The target is ThiS from Anaerococcus, a small sulfur-carrier protein of thiamine biosynthesis, and the sequence shown may be one domain of it. The binder is an antibody Fv, a heavy and a light variable domain, each numbered sequentially along its own chain.

Target sequence: MVLINGKEVKIKNEISLYEFLKENKFDPHFVAVEVNQELVKRENFKNFLVKDGYKVEVFSFVGGG

Starting design, heavy then light: VH: QVQLVQSGAEVKKPGSSVKVSCKASGGSSSLPGASWVRQAPGQGLEWMGWIVPKFGMDNYAQKFQGRVIITADESSNTAYMELNSLKSEDTAVYYCAKVFLATKLGGGKYLFIIPEIWGQGTMVTVSS VL: DIVLTQTPLSLPVSLGDQASISCRSSQSLLNSLGEYNLHWYLQKPGQSPKLLIYKASNRASGVPDRFSGSGSGTDFTLKISRVEAEDLGVYFCSQNLVRYGTTFGAGTKLELK

Backbone model:
Amino acid sequence: MVLINGKEVKIKNEISLYEFLKENKFDPHFVAVEVNQELVKRENFKNFLVKDGYKVEVFSFVGGG
Amino acid sequence: QVQLVQSGAEVKKPGSSVKVSCKASGGSSSLPGASWVRQAPGQGLEWMGWIVPKFGMDNYAQKFQGRVIITADESSNTAYMELNSLKSEDTAVYYCAKVFLATKLGGGKYLFIIPEIWGQGTMVTVSS
Amino acid sequence: DIVLTQTPLSLPVSLGDQASISCRSSQSLLNSLGEYNLHWYLQKPGQSPKLLIYKASNRASGVPDRFSGSGSGTDFTLKISRVEAEDLGVYFCSQNLVRYGTTFGAGTKLELK
């Protein structure tokens, strides 16, 4: 089980944060993400693995200027 | 209240670079993010990019991609904009703006970045 | 890219007049929260811009209620019910949909006749 914004989701295997975000209908280009209370920079989304028991907080940008 | 104080006016030659600083002071002196906008003499406003250091996020206008570098020092509440390979058409007043970073709960976590408090502007003149 | 077209580009008025400024977008400014990412700024002579209206219709702090914003989709309006001398300057609309970056209209100069 992985928590995403407090909601439990199942993962089959370890998955990149980038793909995890897309599977949960987030746009990886326009989010800020903390995993276990630590920032993961956008440049690391494809290399960061999400594992069972992780807490993921996703902040979606809806206006930027 | 909060003020954004920018570095002073600069006169530059074509091909050189300029780095403008923008420091939050007074009131709540935090700088959660900064947006950079320029205005050529007698012209309108042109957005250059923004940075939100807390989230390691930035975004650049396509026109300036590869020529502008926006950075921030969270400990000093100071943002910087560096523009490289200056041309005469880069002559403008350069503004920084403190963004408010609003979140909305109840169905998700959402960030909204809007320039609210603007610095006094920094005139950069590029002349051969 | 999103283009904002302001009309008129110059608006001569007498003090006490009602003023109306239009901003039209090349595409919808609706965001994923169902709000419109259209904002209005005033730049008085020799000053930096000041936020007046955000998200089409919300007045920023300290902005008098003679300023109102309206509109939806691609068509937005700023109204000043009774122009005062302190309202003179250039008005810019702005959009900031994240996917499209930020753009500004060309501005509308509110000036005395």

The site centres on the target's strand E57 to F61 and the glycine-rich tail that follows it, V62 to G64. Beside them lie V31 and A32 on a neighbouring strand, L39 in a loop and R42 in a helix. Most of the surface is greasy or bare backbone, with a few charges at its edges. In the starting design the third heavy loop runs along the strand, the second heavy loop covers F61, A32 and L39, and the light chain holds the tail. Neither the structures nor the outcomes below have been tested at the bench; all are model-based predictions.

## Trial 1: heavy 109, 110, 112 and 113

The substitutions are heavy K109→D, Y110→M, F112→H and I113→Y, all in the third heavy loop. K109 forms a salt bridge with target E57, lies against F59 and pairs backbone to backbone with S60. Y110 covers S60 and V62, F112 rests on V62 and G63, and I113 sits on F61 and pairs through its backbone with G63. Predicted binding is much weaker, and the starting design remains the best design so far. The model finds no reliable placement for the new residues. One likely contributor is D109, which would set a negative charge against E57.

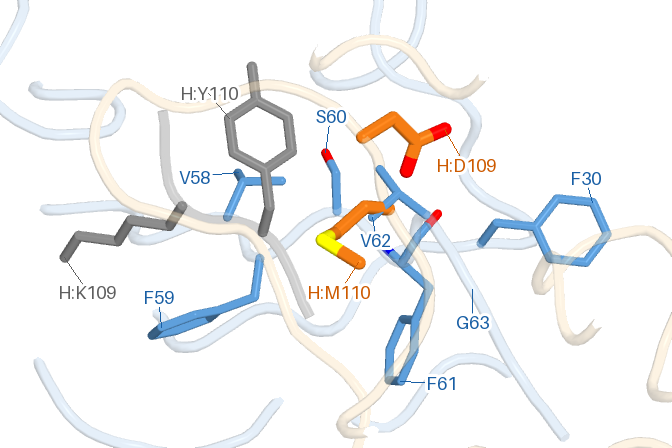
Heavy K109→D and Y110→M laid onto the earlier design's pose, with the old side chains gray, the new ones orange and target residues including F59, S60 and V62 blue. These views use one predicted model apiece and draw its polar contacts as dashes; the text follows the consensus of the predictions, so the two can differ.

## Trial 2: light 96 and 99

Light N96→D and R99→Y alter the third light loop. N96 touches G63 and G64 and shares a backbone-backbone hydrogen bond with G64; R99 makes a salt bridge with target D27 and lies on F30. The variant is inferior by the score, and the starting design is kept. Neither new residue settles into a trustworthy position. Tyrosine cannot replace the salt bridge to D27, but the two substitutions are not separated, so the cause stays open.

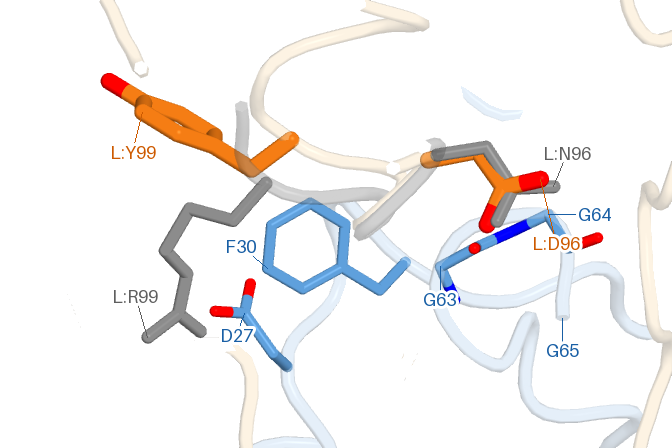
Light N96→D and R99→Y beside target D27, F30 and G63 to G65.

## Trial 3: heavy 102, 108 and 111, light 99

Here heavy A102→I, G108→Q and L111→I join light R99→Y. A102 and G108 have no steady contact with the target. L111 packs against F59 and F61 and pairs through its backbone with S60 and V62, while R99 again bridges to D27 and covers F30. Predicted binding is stronger, and this variant becomes the best design so far. I111 keeps every contact of L111, Q108 grazes N5, and I102 reaches nothing steadily. Y99 stays on F30 without the salt bridge, and heavy F55 leaves L39. An aromatic ring beside F30 may offset the lost charge pair, though no single substitution can be credited.

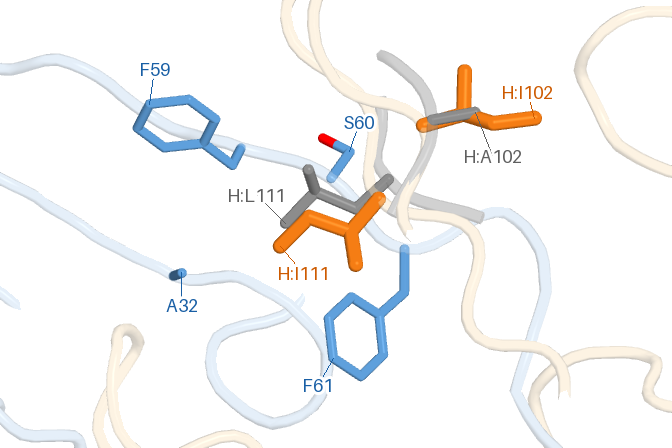
Heavy L111→I and A102→I near target A32, F59, S60 and F61.

## Trial 4: heavy 55 and 110, light 96 and 100

The substitutions are heavy F55→E and Y110→V with light N96→A and Y100→Q. F55, in the second heavy loop, packs on target A32 and F59; Y110 covers S60 and V62. N96 now lacks a steady contact, and Y100 only brushes G65. The variant is far inferior by the score and is set aside. Its interface is not modelled with confidence. A charged glutamate is probably a poor substitute for a phenyl ring facing A32 and F59.

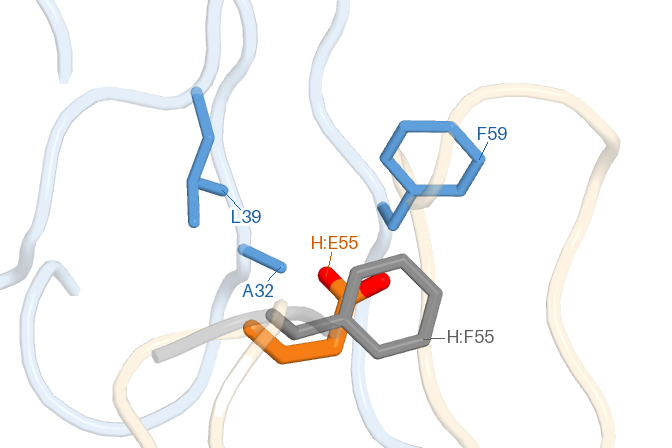
Heavy F55→E laid onto the earlier design's pose, near target A32, L39 and F59.

## Trial 5: heavy 55, 109 and 110, light 98

Heavy F55→L, K109→E and Y110→W are combined with light V98→Q. F55 sits on A32 and F59, K109 bridges to E57 while touching F59 and S60, Y110 covers S60 and V62, and V98 lies against F30, F61 and G63. Predicted binding drops sharply, so the best design so far is unchanged. L55 keeps A32 but loses F59. E109 holds F59 and the backbone pairing with S60 without the salt bridge, and W110 keeps its predecessor's contacts. Q98 exchanges G63 for G64, adding a side-chain hydrogen bond to that glycine's backbone, and I111 gains a backbone pairing with G63. Like charges at E109 and target E57 probably repel.

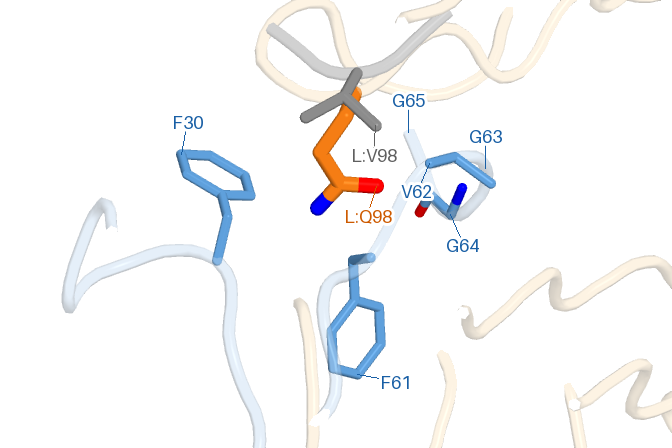
Light V98→Q beside target F30, F61 and the tail from V62 to G65.

## Trial 6: heavy 109, light 33 and 96

This trial makes heavy K109→I, light L33→W and light N96→S. K109 has the E57 salt bridge, the packing on F59 and the backbone pairing with S60; L33 rests on V62; N96 has no steady contact. The result is weaker predicted binding, and the variant is not carried forward. I109 retains F59 and S60 but not the salt bridge. W33 loses V62, S96 touches nothing steadily, and V98 gains a backbone pairing with V62. The uncharged isoleucine cannot pair with E57, which may account for part of the loss.

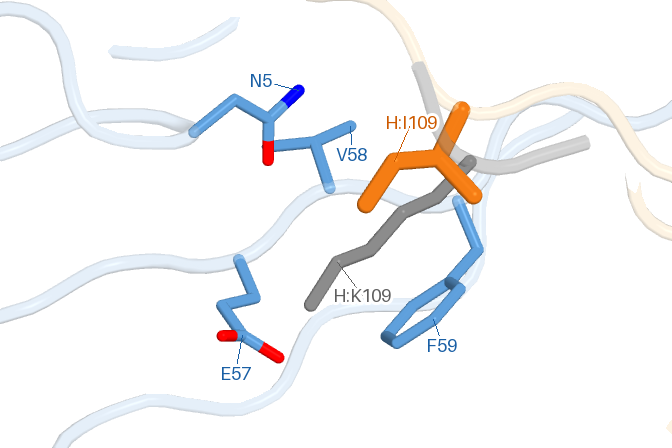
Heavy K109→I near target N5, E57, V58 and F59.

## Trial 7: heavy 110 and 113

Only the third heavy loop changes, through Y110→R and I113→V. Y110 lies over target S60 and V62, and I113 packs on F61. By the score the variant is far inferior, and the earlier design stays. Yet R110 still reaches S60 and V62, and V113 still reaches F61. The contacts therefore do not explain the size of the drop; a charged chain in place of a ring beside V62 is one possible factor.

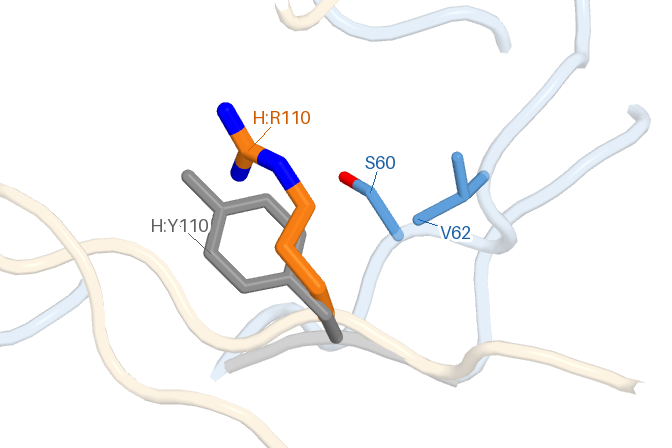
Heavy Y110→R against target S60 and V62.

## Trial 8: heavy 55, 111 and 113, light 97

Heavy F55→G, I111→T and I113→N come with light L97→F. F55 packs on A32 and F59, I111 on F59 and F61 with backbone pairing to S60 and V62, and I113 on F61; L97 has no steady contact. Predicted binding is much weaker, leaving the best design so far in place. No dependable arrangement emerges for the new residues. The three heavy substitutions remove greasy surface facing target phenylalanines, a plausible shared cause.

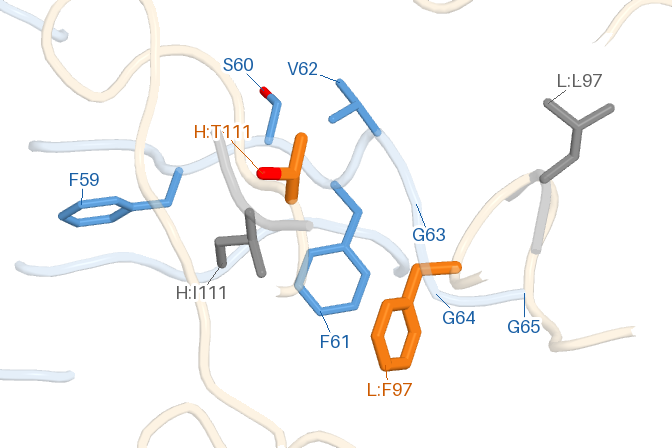
Heavy I111→T and light L97→F laid onto the earlier design's pose, near target F59 to F61 and the glycine tail.

## Trial 9: heavy 54, 110 and 111, light 100

The substitutions are heavy K54→L, Y110→G and I111→L, plus light Y100→H. K54 grazes L39, Y110 covers S60 and V62, I111 packs on F59 and F61 and pairs with S60 and V62, and Y100 brushes G65. The variant scores as far inferior and is dropped. The model cannot place the changed residues with confidence. Glycine takes away the whole side chain over S60 and V62, which may matter, but the effects are not separated.

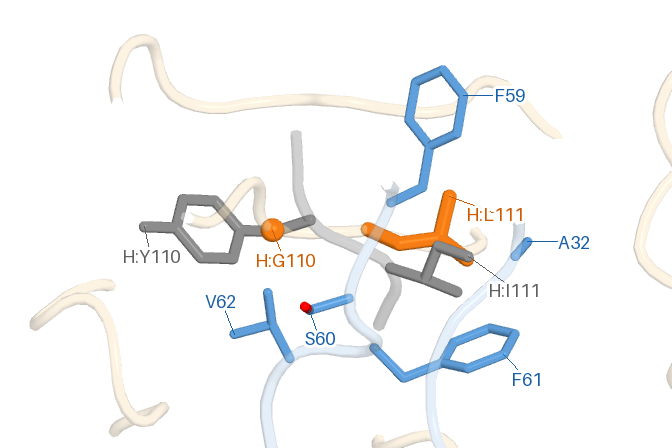
Heavy I111→L and Y110→G near target F59 to V62.

## Trial 10: heavy 55, 57 and 110, light 32

Heavy F55→I, M57→G and Y110→W are tried with light S32→N. F55 rests on A32 and F59, M57 on R42 and F61, and Y110 on S60 and V62, while S32 lightly meets V62. Predicted binding falls by a large margin, and the design before it is retained. Again the modelled interface is unreliable. G57 has no side chain with which to cover F61, a possible part of the cost.

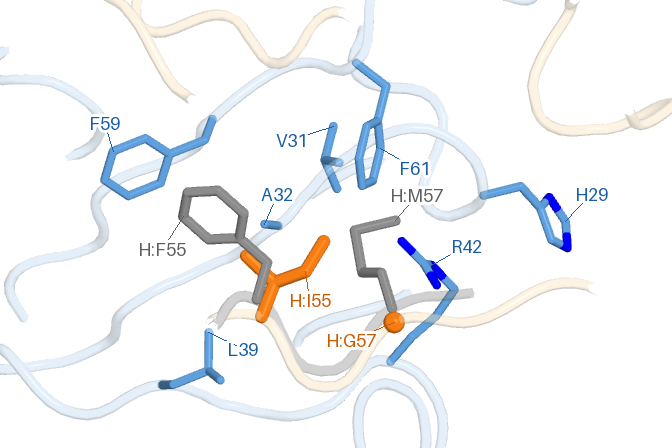
Heavy F55→I and M57→G near target A32, L39, R42, F59 and F61.

## Trial 11: heavy 56 and 109, light 100 and 101

Heavy G56→Y and K109→V accompany light Y100→S and G101→Q. G56 grazes L39; K109 bridges to E57, packs on F59 and pairs with S60; Y100 brushes G65; G101 has no steady contact. The variant is inferior by the score, so nothing is carried forward. Y56 gains packing on L39 and K41, and V109 keeps F59 and S60, but the salt bridge goes. S100 and Q101 make no steady contact. The missing charge pair with E57 may outweigh the new tyrosine's contacts.

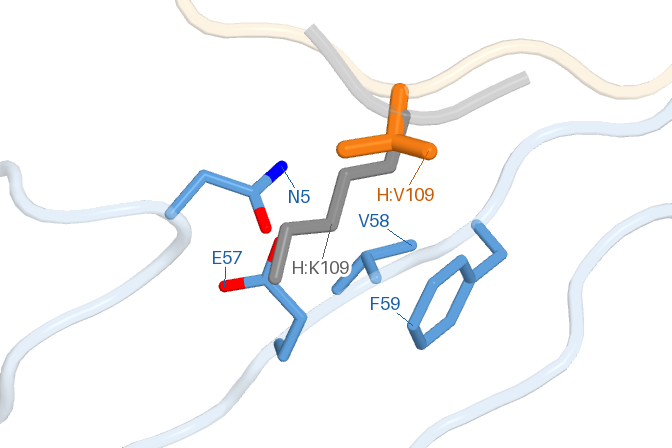
Heavy K109→V near target N5, E57, V58 and F59.

## Trial 12: heavy 54 and light 32

Two substitutions are made, heavy K54→R and light S32→F. K54 barely meets target L39, and S32 lightly touches V62. Predicted binding is stronger, and the pair is carried into the best design so far. R54 now forms a salt bridge with target E34, whereas F32 has no steady contact. The new pairing of opposite charges is the likelier source of the gain, although F32 is not tested apart from it.

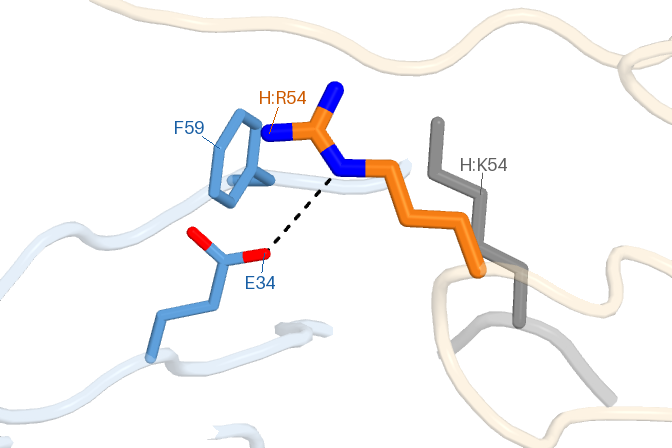
Heavy K54→R beside target E34 and F59.

## Trial 13: heavy 55 and 113

Heavy F55→S and I113→Q are paired. F55 now packs on A32, L39 and F59; I113 packs on F61 and pairs through its backbone with G63. The variant is far inferior by the score, and the design carrying R54 stays. S55 loses that packing and gains only a backbone-backbone hydrogen bond with R42. Q113 keeps F61 but loses the pairing with G63. Nearby, W50 swaps a side-chain hydrogen bond to G64's backbone for packing on G65, I102 gains F59, and heavy F112 and light N96 leave G63. Serine is probably too small and polar to replace the phenyl ring.

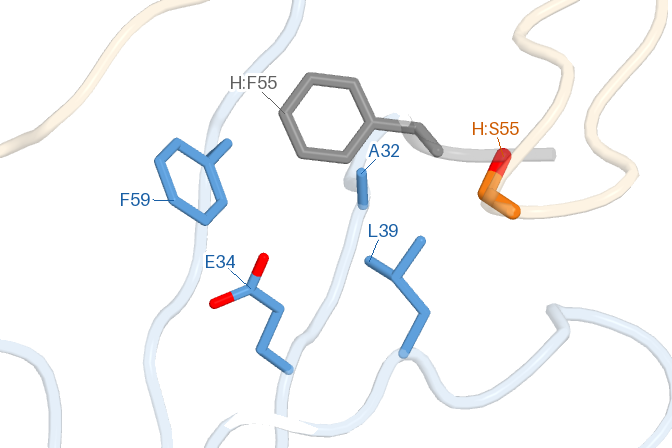
Heavy F55→S near target A32, E34, L39 and F59.

## Trial 14: heavy 54, light 96 and 99

The substitutions are heavy R54→A with light N96→Q and Y99→F. R54 holds the salt bridge with E34, N96 touches G63 and G64 and pairs with G64's backbone, and Y99 packs on F30. Predicted binding is much weaker, and the variant is rejected. The whole pose shifts. A54 only skims L39 and K41, Q96 loses the tail, and F99 keeps F30. F55 moves from F59 to F61, W50 loses its hydrogen bond to G64's backbone, and F112 leaves G63. Alanine cannot pair with E34, which probably contributes.

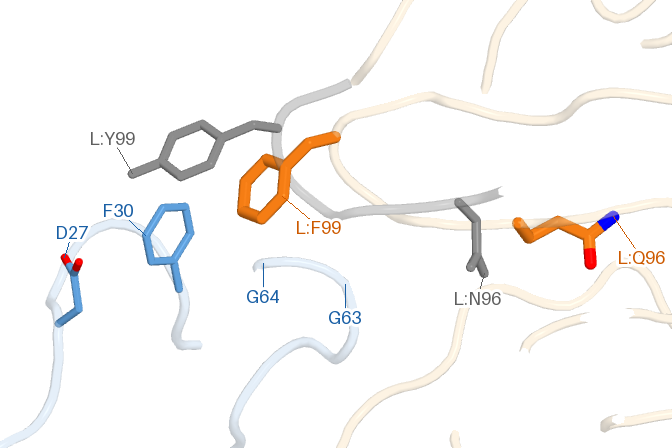
Light Y99→F and N96→Q near target D27, F30, G63 and G64.

## Trial 15: heavy 112 and light 96

Heavy F112→Y is combined with light N96→D. F112 packs on V62 and G63; N96 touches G63 and G64 and pairs with G64's backbone. The variant is superior by the score and becomes the best design so far. Y112 keeps only V62. D96 retains its contacts, adds a backbone pairing with G65 and gains a side-chain hydrogen bond to G64's backbone. Heavy N59 also bonds through its side chain to G64's backbone. I113 gains G64 but loses its pairing with G63, and V98 leaves F61 and V62. The polar aspartate appears to suit the tail's exposed backbone, though Y112 arrives with it.

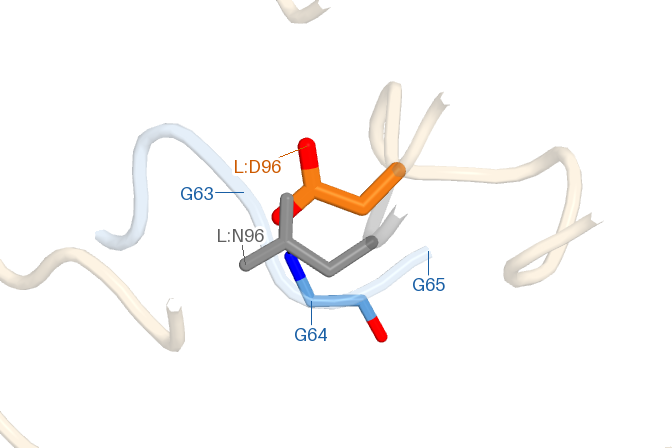
Light N96→D beside target G63, G64 and G65.

## Trial 16: heavy 101, light 98 and 100

Heavy L101→D joins light V98→S and Y100→L. L101 has no steady target contact, V98 packs on F30 and G63, and Y100 brushes G65. Predicted binding is stronger, and the variant becomes the best design so far. D101 and L100 have no steady contact, and S98 only skims G64. Elsewhere R54 gains F59, F55 gains E34 and M57 gains R42, while W50 and N59 lose side-chain hydrogen bonds to the tail's backbone and D96 leaves G63. These mixed changes do not clearly explain the gain.

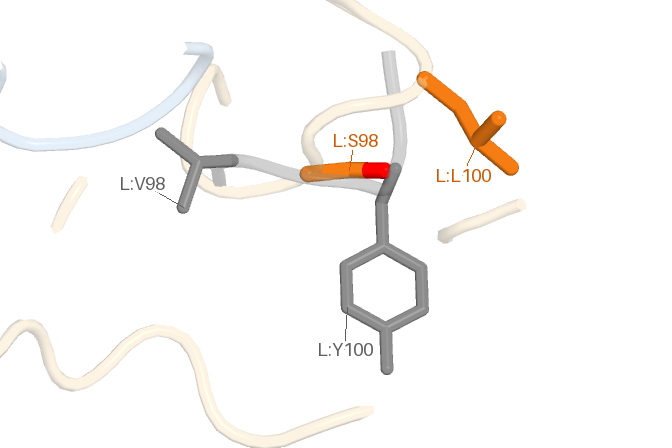
Light V98→S and Y100→L, with the old binder laid onto the new pose and no target residue close enough to be drawn.

## The overall best design

The variant from trial 16 is the overall best, with much stronger predicted binding than the starting design and a confidently modelled interface.

Final design, heavy then light: VH: QVQLVQSGAEVKKPGSSVKVSCKASGGSSSLPGASWVRQAPGQGLEWMGWIVPRFGMDNYAQKFQGRVIITADESSNTAYMELNSLKSEDTAVYYCAKVFDITKLGGQKYIYIIPEIWGQGTMVTVSS VL: DIVLTQTPLSLPVSLGDQASISCRSSQSLLNFLGEYNLHWYLQKPGQSPKLLIYKASNRASGVPDRFSGSGSGTDFTLKISRVEAEDLGVYFCSQDLSYLGTTFGAGTKLELK

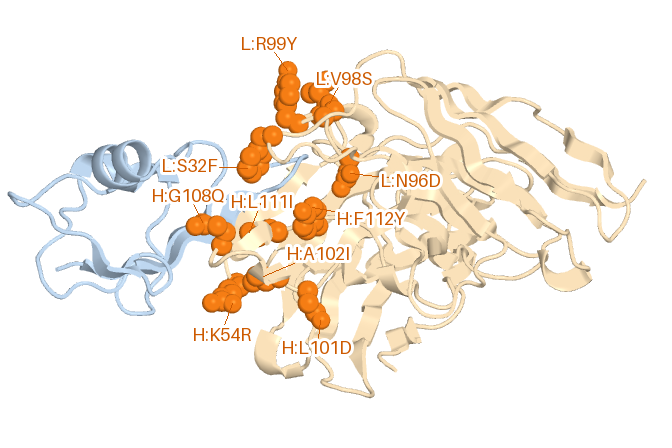
The whole final complex, with the target pale blue, the binder pale orange and the side chains that differ from the start shown as orange spheres.

## What this target wants from a binder

The predictions favor a heavy chain that lays greasy side chains along the target's F59 to V62 and places charges at the edges. Heavy 55 favors phenylalanine over A32 and F59: glutamate, leucine, glycine, isoleucine and serine all appear in much weaker variants, always with other substitutions. Heavy 109 favors lysine, which answers E57; acidic and greasy replacements alike lose that salt bridge and score lower. Heavy 54 favors arginine, which can pair with E34.

Tyrosine at heavy 110 and isoleucine at heavy 113 are also best kept on present evidence, since every variant that changes either is much weaker, though neither is tested alone. Isoleucine at heavy 111 enters with a gain, while threonine and leucine there appear only in losing combinations. Heavy M57 covers F61 and R42, and its one tested replacement, glycine, belongs to a losing group.

On the light chain, the glycine tail seems to want polar, backbone-bonding partners more than bulk. Aspartate at light 96 fits that picture, but it appears in both a weaker and a stronger variant, as does tyrosine at light 99, so both depend on their surroundings. The predictions advise against putting negative charge opposite E57, shrinking or charging heavy 55, and giving up the E34 salt bridge once it is made.